Designing a nanobody against LivF

The target is LivF, a high-affinity branched-chain amino acid transport ATP-binding protein: MSQIALNLKDVTSGYKASVVLRKLSFSVANGEAVALLGKNGMGKTTLLKTIMGYLPKQSGAVYVHGQDMTRLPPHRIARAGIAYAPQEHALFQDLSIRDNLRLGLANVSVFDERFAEIEPIFPVFATRLRQYAGTLSGGEQKMLLVARALMMRPSIILLDEITEGLQPSVIDRLAEALLWERSRHGTTLLLIEQNVPFALKVADRYAVLKQGEIIDEGDAKEQAAAESIYEHLRV

The starting nanobody, numbered sequentially along its chain: EVQLVESGGGLVQPGRSLTLSCAASGSSFYALLEGWYRQAPGKQRELVAAINDISTIDADSVKGRFTISRDNAKNSIYLQMNSLRPEDTALYYCARYEYGPDSRTYWGQGTQVTVSS

Folding the sequences together gives this model.
Amino acid sequence: MSQIALNLKDVTSGYKASVVLRKLSFSVANGEAVALLGKNGMGKTTLLKTIMGYLPKQSGAVYVHGQDMTRLPPHRIARAGIAYAPQEHALFQDLSIRDNLRLGLANVSVFDERFAEIEPIFPVFATRLRQYAGTLSGGEQKMLLVARALMMRPSIILLDEITEGLQPSVIDRLAEALLWERSRHGTTLLLIEQNVPFALKVADRYAVLKQGEIIDEGDAKEQAAAESIYEHLRV
Amino acid sequence: EVQLVESGGGLVQPGRSLTLSCAASGSSFYALLEGWYRQAPGKQRELVAAINDISTIDADSVKGRFTISRDNAKNSIYLQMNSLRPEDTALYYCARYEYGPDSRTYWGQGTQVTVSS
């Protein structure tokens, strides 16, 4: 028996007069990892911002764990157990690694316990907690962003092109972290990506977004998944 | 365009309390992070306190004395400053990181706090 963690019903969203998502219907089951692929400008980031309440829904509905959250502000949606890792402007450069991680916690007294759990996944931070996030490499900043999301113990993680511009070894570390989170906590993932190998490694299922609509879906583990996705991205 | 207006600064005696307010107007999106910074003459601007949807932090220099809070209905943040000391004398700024199609950081023009007898 599966329960739906995230359900979008006929969602239209965009920027004032511009429509980006067009009556989009889409769901993610509890514990499922879904990769949403598409070229830049096809609505991927807009989808995540719409789910989080950072963009208003012009029409349609969004349900999180069966609760209608369509009109709730972002802080209420986040408190439903959703961690969001945006593509840009995600870390506070003039705050320490410790303080960036603390911003993922409602109760700071659990910091040491939570950090001890994720430290083996991201050992690079173990002795550097007082270092400012702005002094980290781009890859280290992406690792910190994911670490902050894991610190939250969320039921759902939304990830916005976290592999862009990163070296393969860092991308592998991020994949390992997400697979660990799924195995350890059964966490639901929605990843928007252009890196097809990374997306298929982490996800159970893929969907392709084009001009605000889902135009293909499939099993991420099927042999032809990558070829099918690349065919859509070619055009 | 978002504009931030600080108020509540002034001259106070050491040991007393003061509350700063920062009201945002023209906002079209929710803030991802909001905070208070201060800059004393001849010193670098420093973070005093920050707040997001989940938690708050405060700087070591004001630990236990200053508290940030937020009122989403009034689109405002506050800084409660207790047990004020002369070294808290500074121009206090609020800052807002707003997430939207043109994500950007907004700064207020500041409100002066002077702690002296």

All structures and binding changes here are computed predictions, not laboratory measurements.

1. Y30->S, in the binder's CDR1, probably leaves predicted binding just as tight. The tyrosine rests against target P73 and P74, whereas serine lies against target Y54. Binder CDR2 gains hydrogen bonds, while binder L33 loses contact with target L103. These changes may offset each other, and the starting design remains the parent.

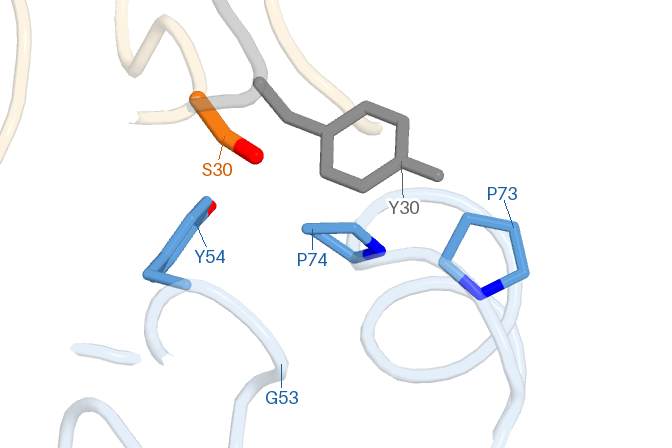
Y30->S beside target Y54, P73 and P74, with the old side chain gray, the new one orange and target residues blue. The close-ups each come from a single predicted structure, whose polar contacts are dashed; the discussion ignores those that don't recur across predictions.

2. Between the parent and a variant with L32->Y in CDR1 and P101->V in CDR3, neither is predicted to bind better. Leucine only grazes target Y54, while tyrosine meets target F92 and hydrogen-bonds to R148. Valine, like proline, sits against target Y15. The added contacts bring no evident benefit, and the parent stays.

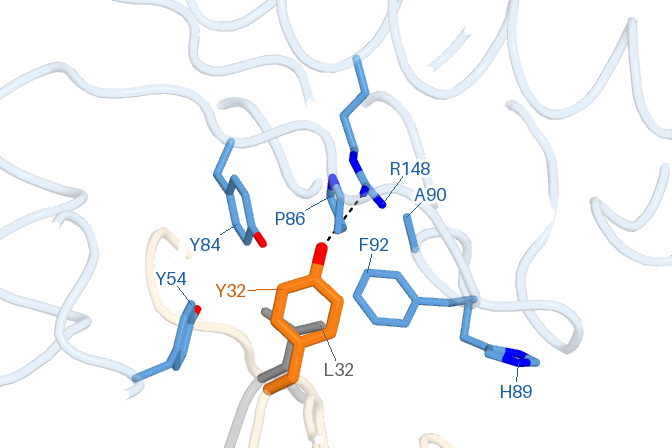
L32->Y among target Y54, F92 and R148.

3. With I57->V in CDR2 and S103->D in CDR3, predicted binding is stronger than the parent's. Valine keeps isoleucine's contacts with target D99 and R102 and adds the hydrophobic L95 and L103. Aspartate exchanges serine's contact with target H89 for a salt bridge to K49. Binder D53 also gains a hydrogen bond to target Y54. Either substitution could be responsible, and both enter the new parent.

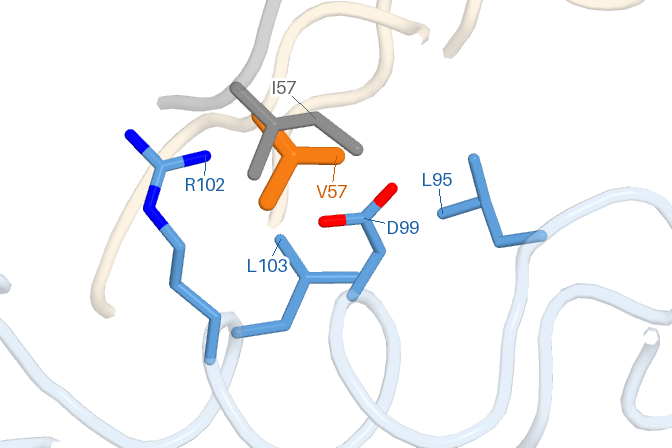
I57->V with target L95, D99, R102 and L103.

4. According to the model, Y30->F likely has no effect on binding. Both rings lie against target Y54, P73 and P74, which suggests that the tyrosine hydroxyl contributes little. The parent is unchanged.

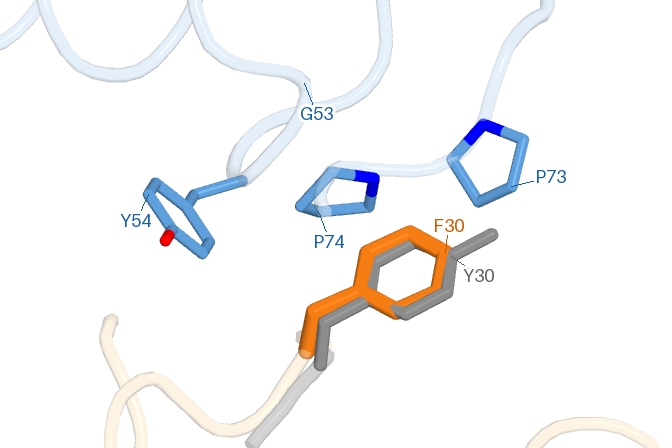
Y30->F next to target Y54, P73 and P74.

5. A50->L in CDR2, together with P101->V, probably leaves the binder holding on far less tightly in the model. Alanine contacts target F92, but the larger leucine meets L95 instead, and the valine only brushes target Y15. Binder D53 loses its hydrogen bond to target Y54. Bulk at position 50 may displace CDR2, although neither substitution is tested alone. Both are dropped.

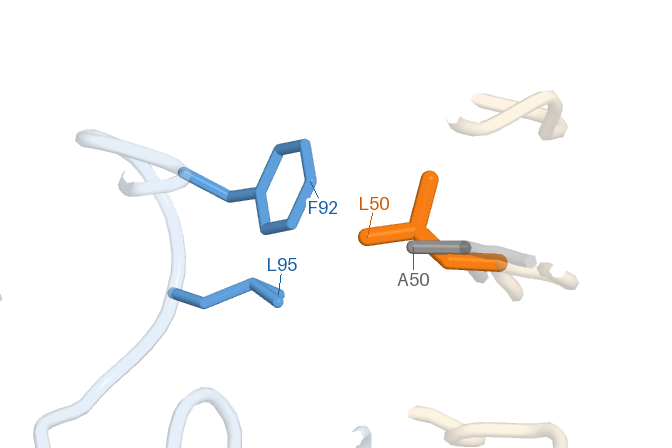
A50->L near target F92 and L95.

6. Of the parent and the L32->V variant, neither is the better predicted binder. Both aliphatic side chains touch target Y54, so the shorter one apparently does the same job. The parent keeps its leucine.

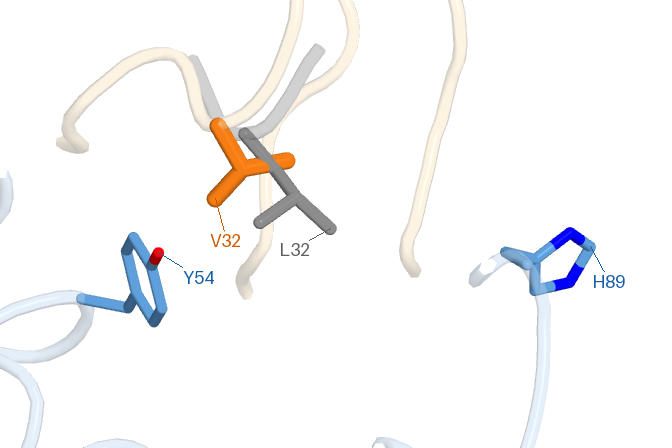
L32->V alongside target Y54 and H89.

7. With N52->F in CDR2, computed binding is far weaker than the parent's. Asparagine hydrogen-bonds to the backbone of target L103; phenylalanine still touches that residue but has no polar group to make the bond. Neighboring binder D53 also loses its hydrogen bonds to target Y54 and R79, so the ring seems to upset a wider network. Asparagine stays.

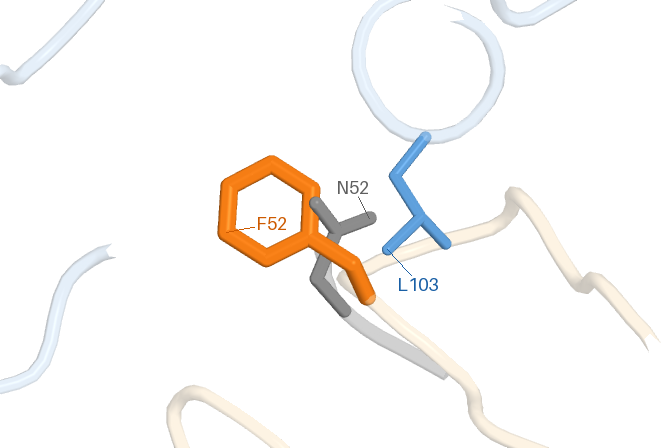
N52->F against target L103.

8. The model indicates that D53->F, in CDR2, likely diminishes binding. The ring keeps contact with target Y54, P74 and H75, but the hydrogen bond to Y54 disappears, as do those from the backbone of binder residues 53 and 54 to target R79. Nonpolar contact appears to be a poor replacement for these bonds, and the variant is set aside.

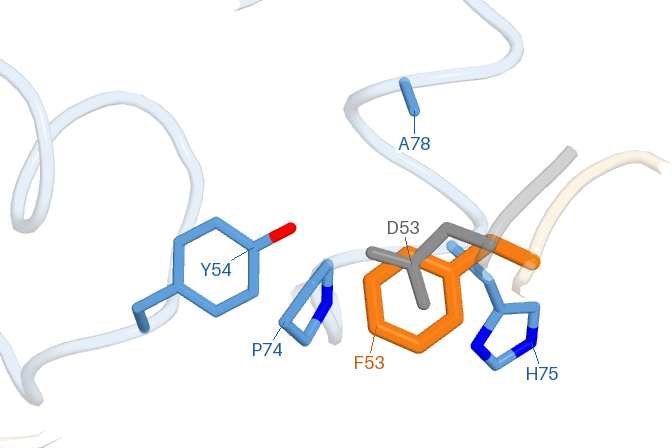
D53->F with target Y54, P74, H75 and A78.

9. Together, Y30->F, T56->A and Y99->A, spread across the CDRs, probably tighten modelled binding. Phenylalanine stays against target Y54 and P74, and binder position 56 hardly reaches the target in either form. At binder position 99, tyrosine spans target K49, Y54, Y84 and P86, while alanine retains only Y54. The contacts do not explain the gain. Y30->F alone is neutral in variant 4, and the other substitutions are not separated. All three are carried forward.

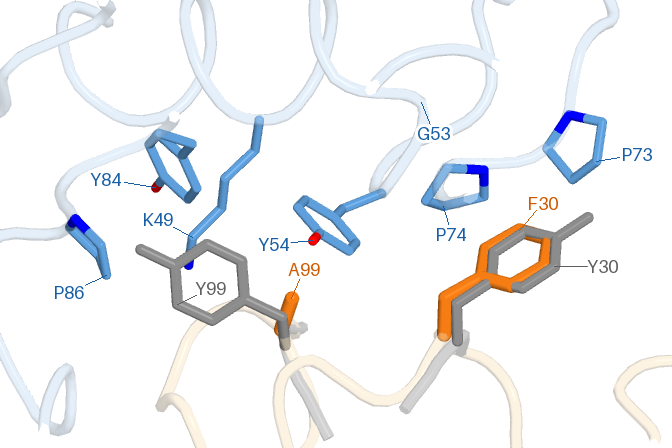
Y99->A and Y30->F among target K49, Y54, P74, Y84 and P86.

10. Of the parent and the D103->F variant, the parent is predicted to bind better. Phenylalanine spreads over target K49, P86, E88 and H89 but gives up the salt bridge to K49. Charge pairing seems to be worth more here than broader contact, and aspartate is retained.

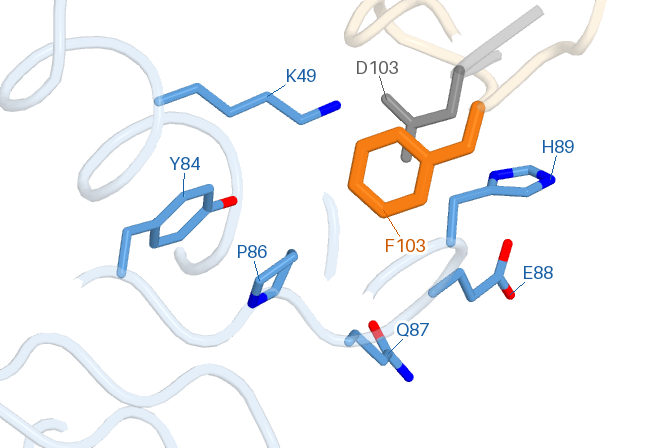
D103->F beside target K49, P86, E88 and H89.

11. With L33->Y in CDR1, S55->F in CDR2 and P101->V in place, binding is expected to be far weaker than the parent's. Tyrosine stays on target F92 and adds a hydrogen bond to the A90 backbone, while valine still meets target Y15. Phenylalanine covers the target's R102 to L105 stretch but forfeits serine's hydrogen bond to the L105 backbone. Binder N52 and D53 also lose their bonds to target L103 and R79, respectively. Crowding of CDR2 is plausible, though no single substitution can be blamed. None is kept.

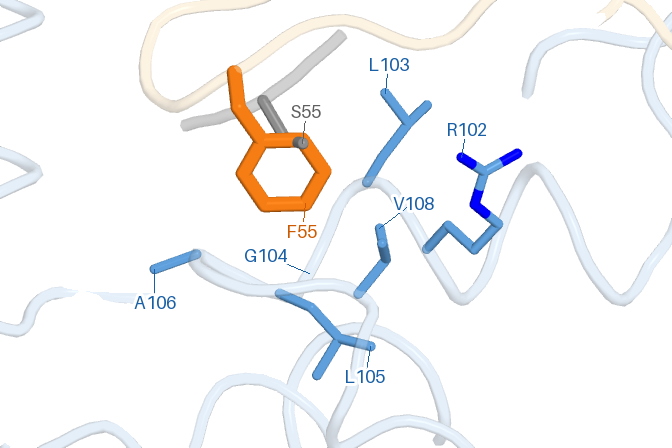
S55->F along target R102, L103, G104 and L105.

12. Going by the model, F30->L likely makes no difference to binding. Leucine preserves the ring's contacts with target Y54 and P74, so aromaticity appears unnecessary here. Hydrogen bonds to target H75 and R79 are lost elsewhere without evident cost. The parent keeps phenylalanine.

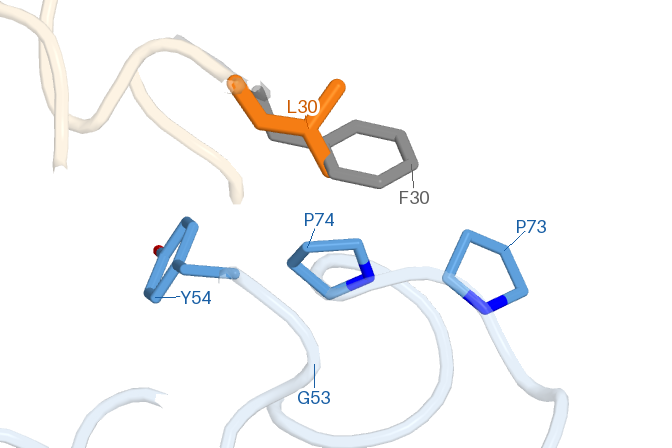
F30->L near target Y54, P73 and P74.

13. S28->L in CDR1 with I54->F in CDR2 probably loosens predicted binding. Serine skims target K16, and leucine finds no lasting partner. Isoleucine nestles among target A78, R79, G104, L105, A106 and M152; phenylalanine keeps the backbone hydrogen bond to R79 but no longer packs against A78 or R79. The ring may fit this site poorly, though its effect is not isolated. The parent stands.

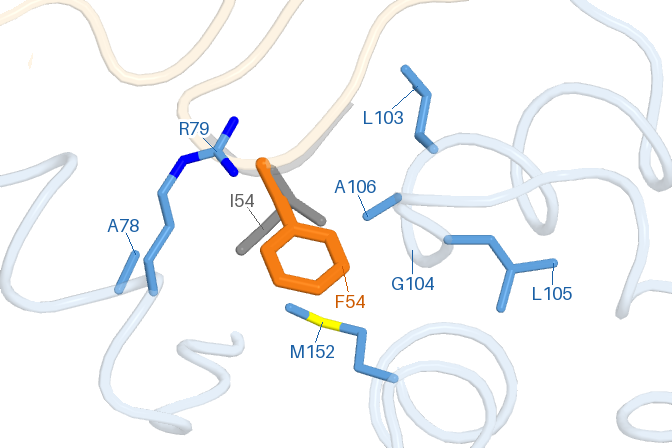
I54->F amid target A78, R79, G104, L105, A106 and M152.

14. Of the parent and the S55->G variant, the better predicted binder is the variant. Serine touches target L103 and hydrogen-bonds to the L105 backbone, whereas glycine makes a backbone-to-backbone hydrogen bond with L103. Lacking a side chain, glycine may let CDR2 settle more comfortably against the target's main chain. This variant becomes the parent.

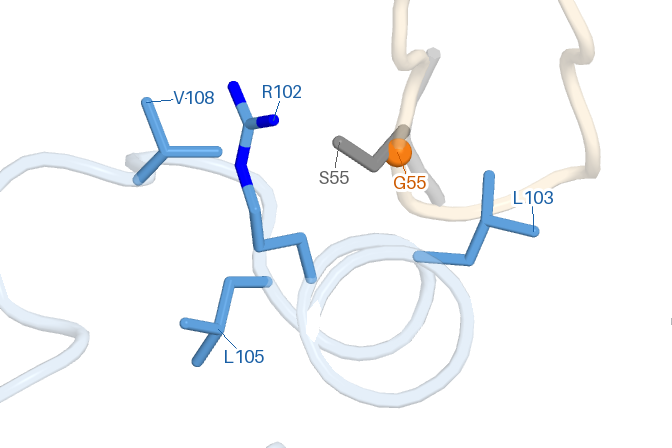
S55->G with target R102, L103 and L105.

15. With L33->S in place, computed binding is stronger than the parent's. Leucine and serine both contact target F92, so the contacts offer no clear explanation. Perhaps a smaller side chain fits more easily beside the ring. The substitution is carried forward.

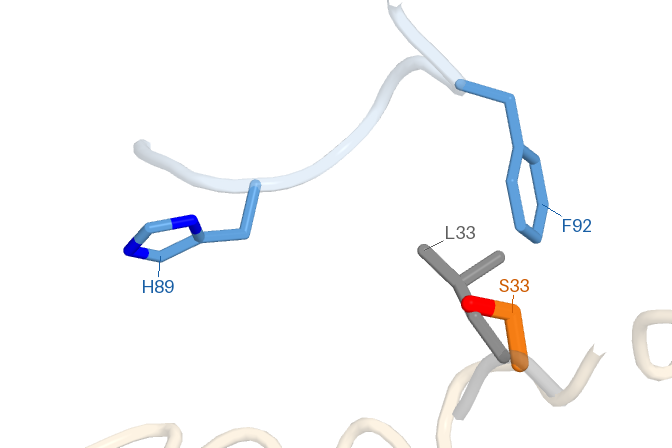
L33->S next to target H89 and F92.

16. The model suggests that V57->D with D58->E, in CDR2, likely diminishes binding greatly. The new aspartate forms a salt bridge with target R102, but it abandons valine's hydrophobic contacts with target L95 and L103 and sits near the like charge of D99. Binder position 58 remains peripheral, and binder N52 loses its hydrogen bond to target L103. Repulsion and lost packing may outweigh the salt bridge, though the substitutions are not tested separately. Both are discarded.

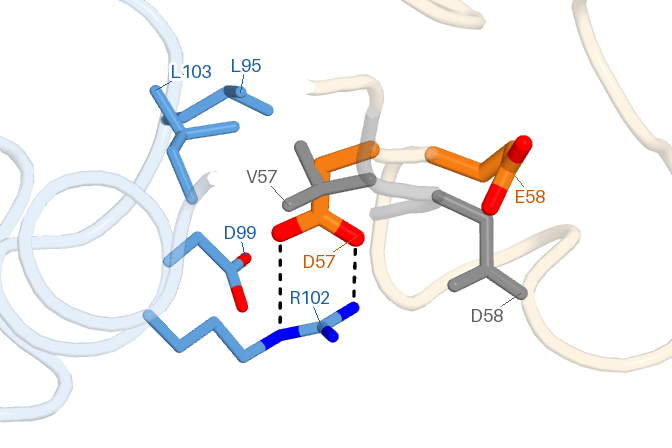
V57->D and D58->E beside target L95, D99, R102 and L103.

The best design overall is variant 15, which carries Y30->F, L33->S, S55->G, T56->A, I57->V, Y99->A and S103->D and is predicted to bind far better than the starting nanobody.

Its sequence is: EVQLVESGGGLVQPGRSLTLSCAASGSSFFALSEGWYRQAPGKQRELVAAINDIGAVDADSVKGRFTISRDNAKNSIYLQMNSLRPEDTALYYCARYEAGPDDRTYWGQGTQVTVSS

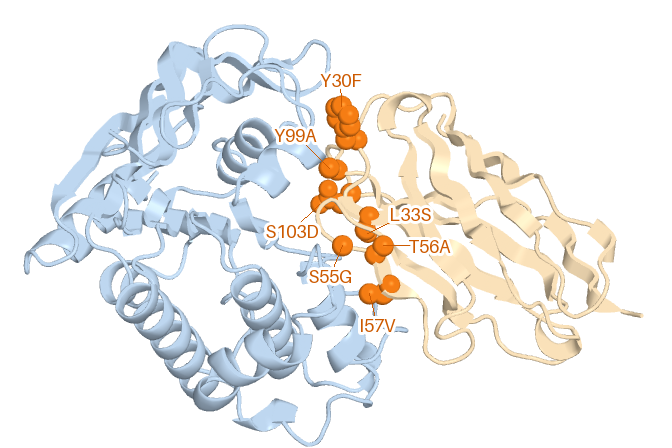
The whole final complex, with the target pale blue, the binder pale orange and side chains that differ from the start as orange spheres.

The predictions favor a binder whose CDR2 fits closely against the target around R79 and L103. They prefer compact polar side chains at binder N52 and D53, which hydrogen-bond to the target's L103 backbone and Y54, respectively, and glycine at position 55. Branched aliphatic residues appear to suit binder positions 54 and 57, with I54 between target A78 and M152 and V57 against target L95 and L103.

Elsewhere, the favored design pairs binder D103 with target K49 and places a small residue, S33, beside target F92. Binder positions 30 and 32 tolerate several side chains, and position 99 does not need a large ring. The predictions argue against phenylalanine at binder positions 52, 53 and 103. Less certainly, because the evidence comes from combined substitutions, they also discourage added bulk at binder positions 50, 54 and 55, and a negative charge at position 57, next to target D99.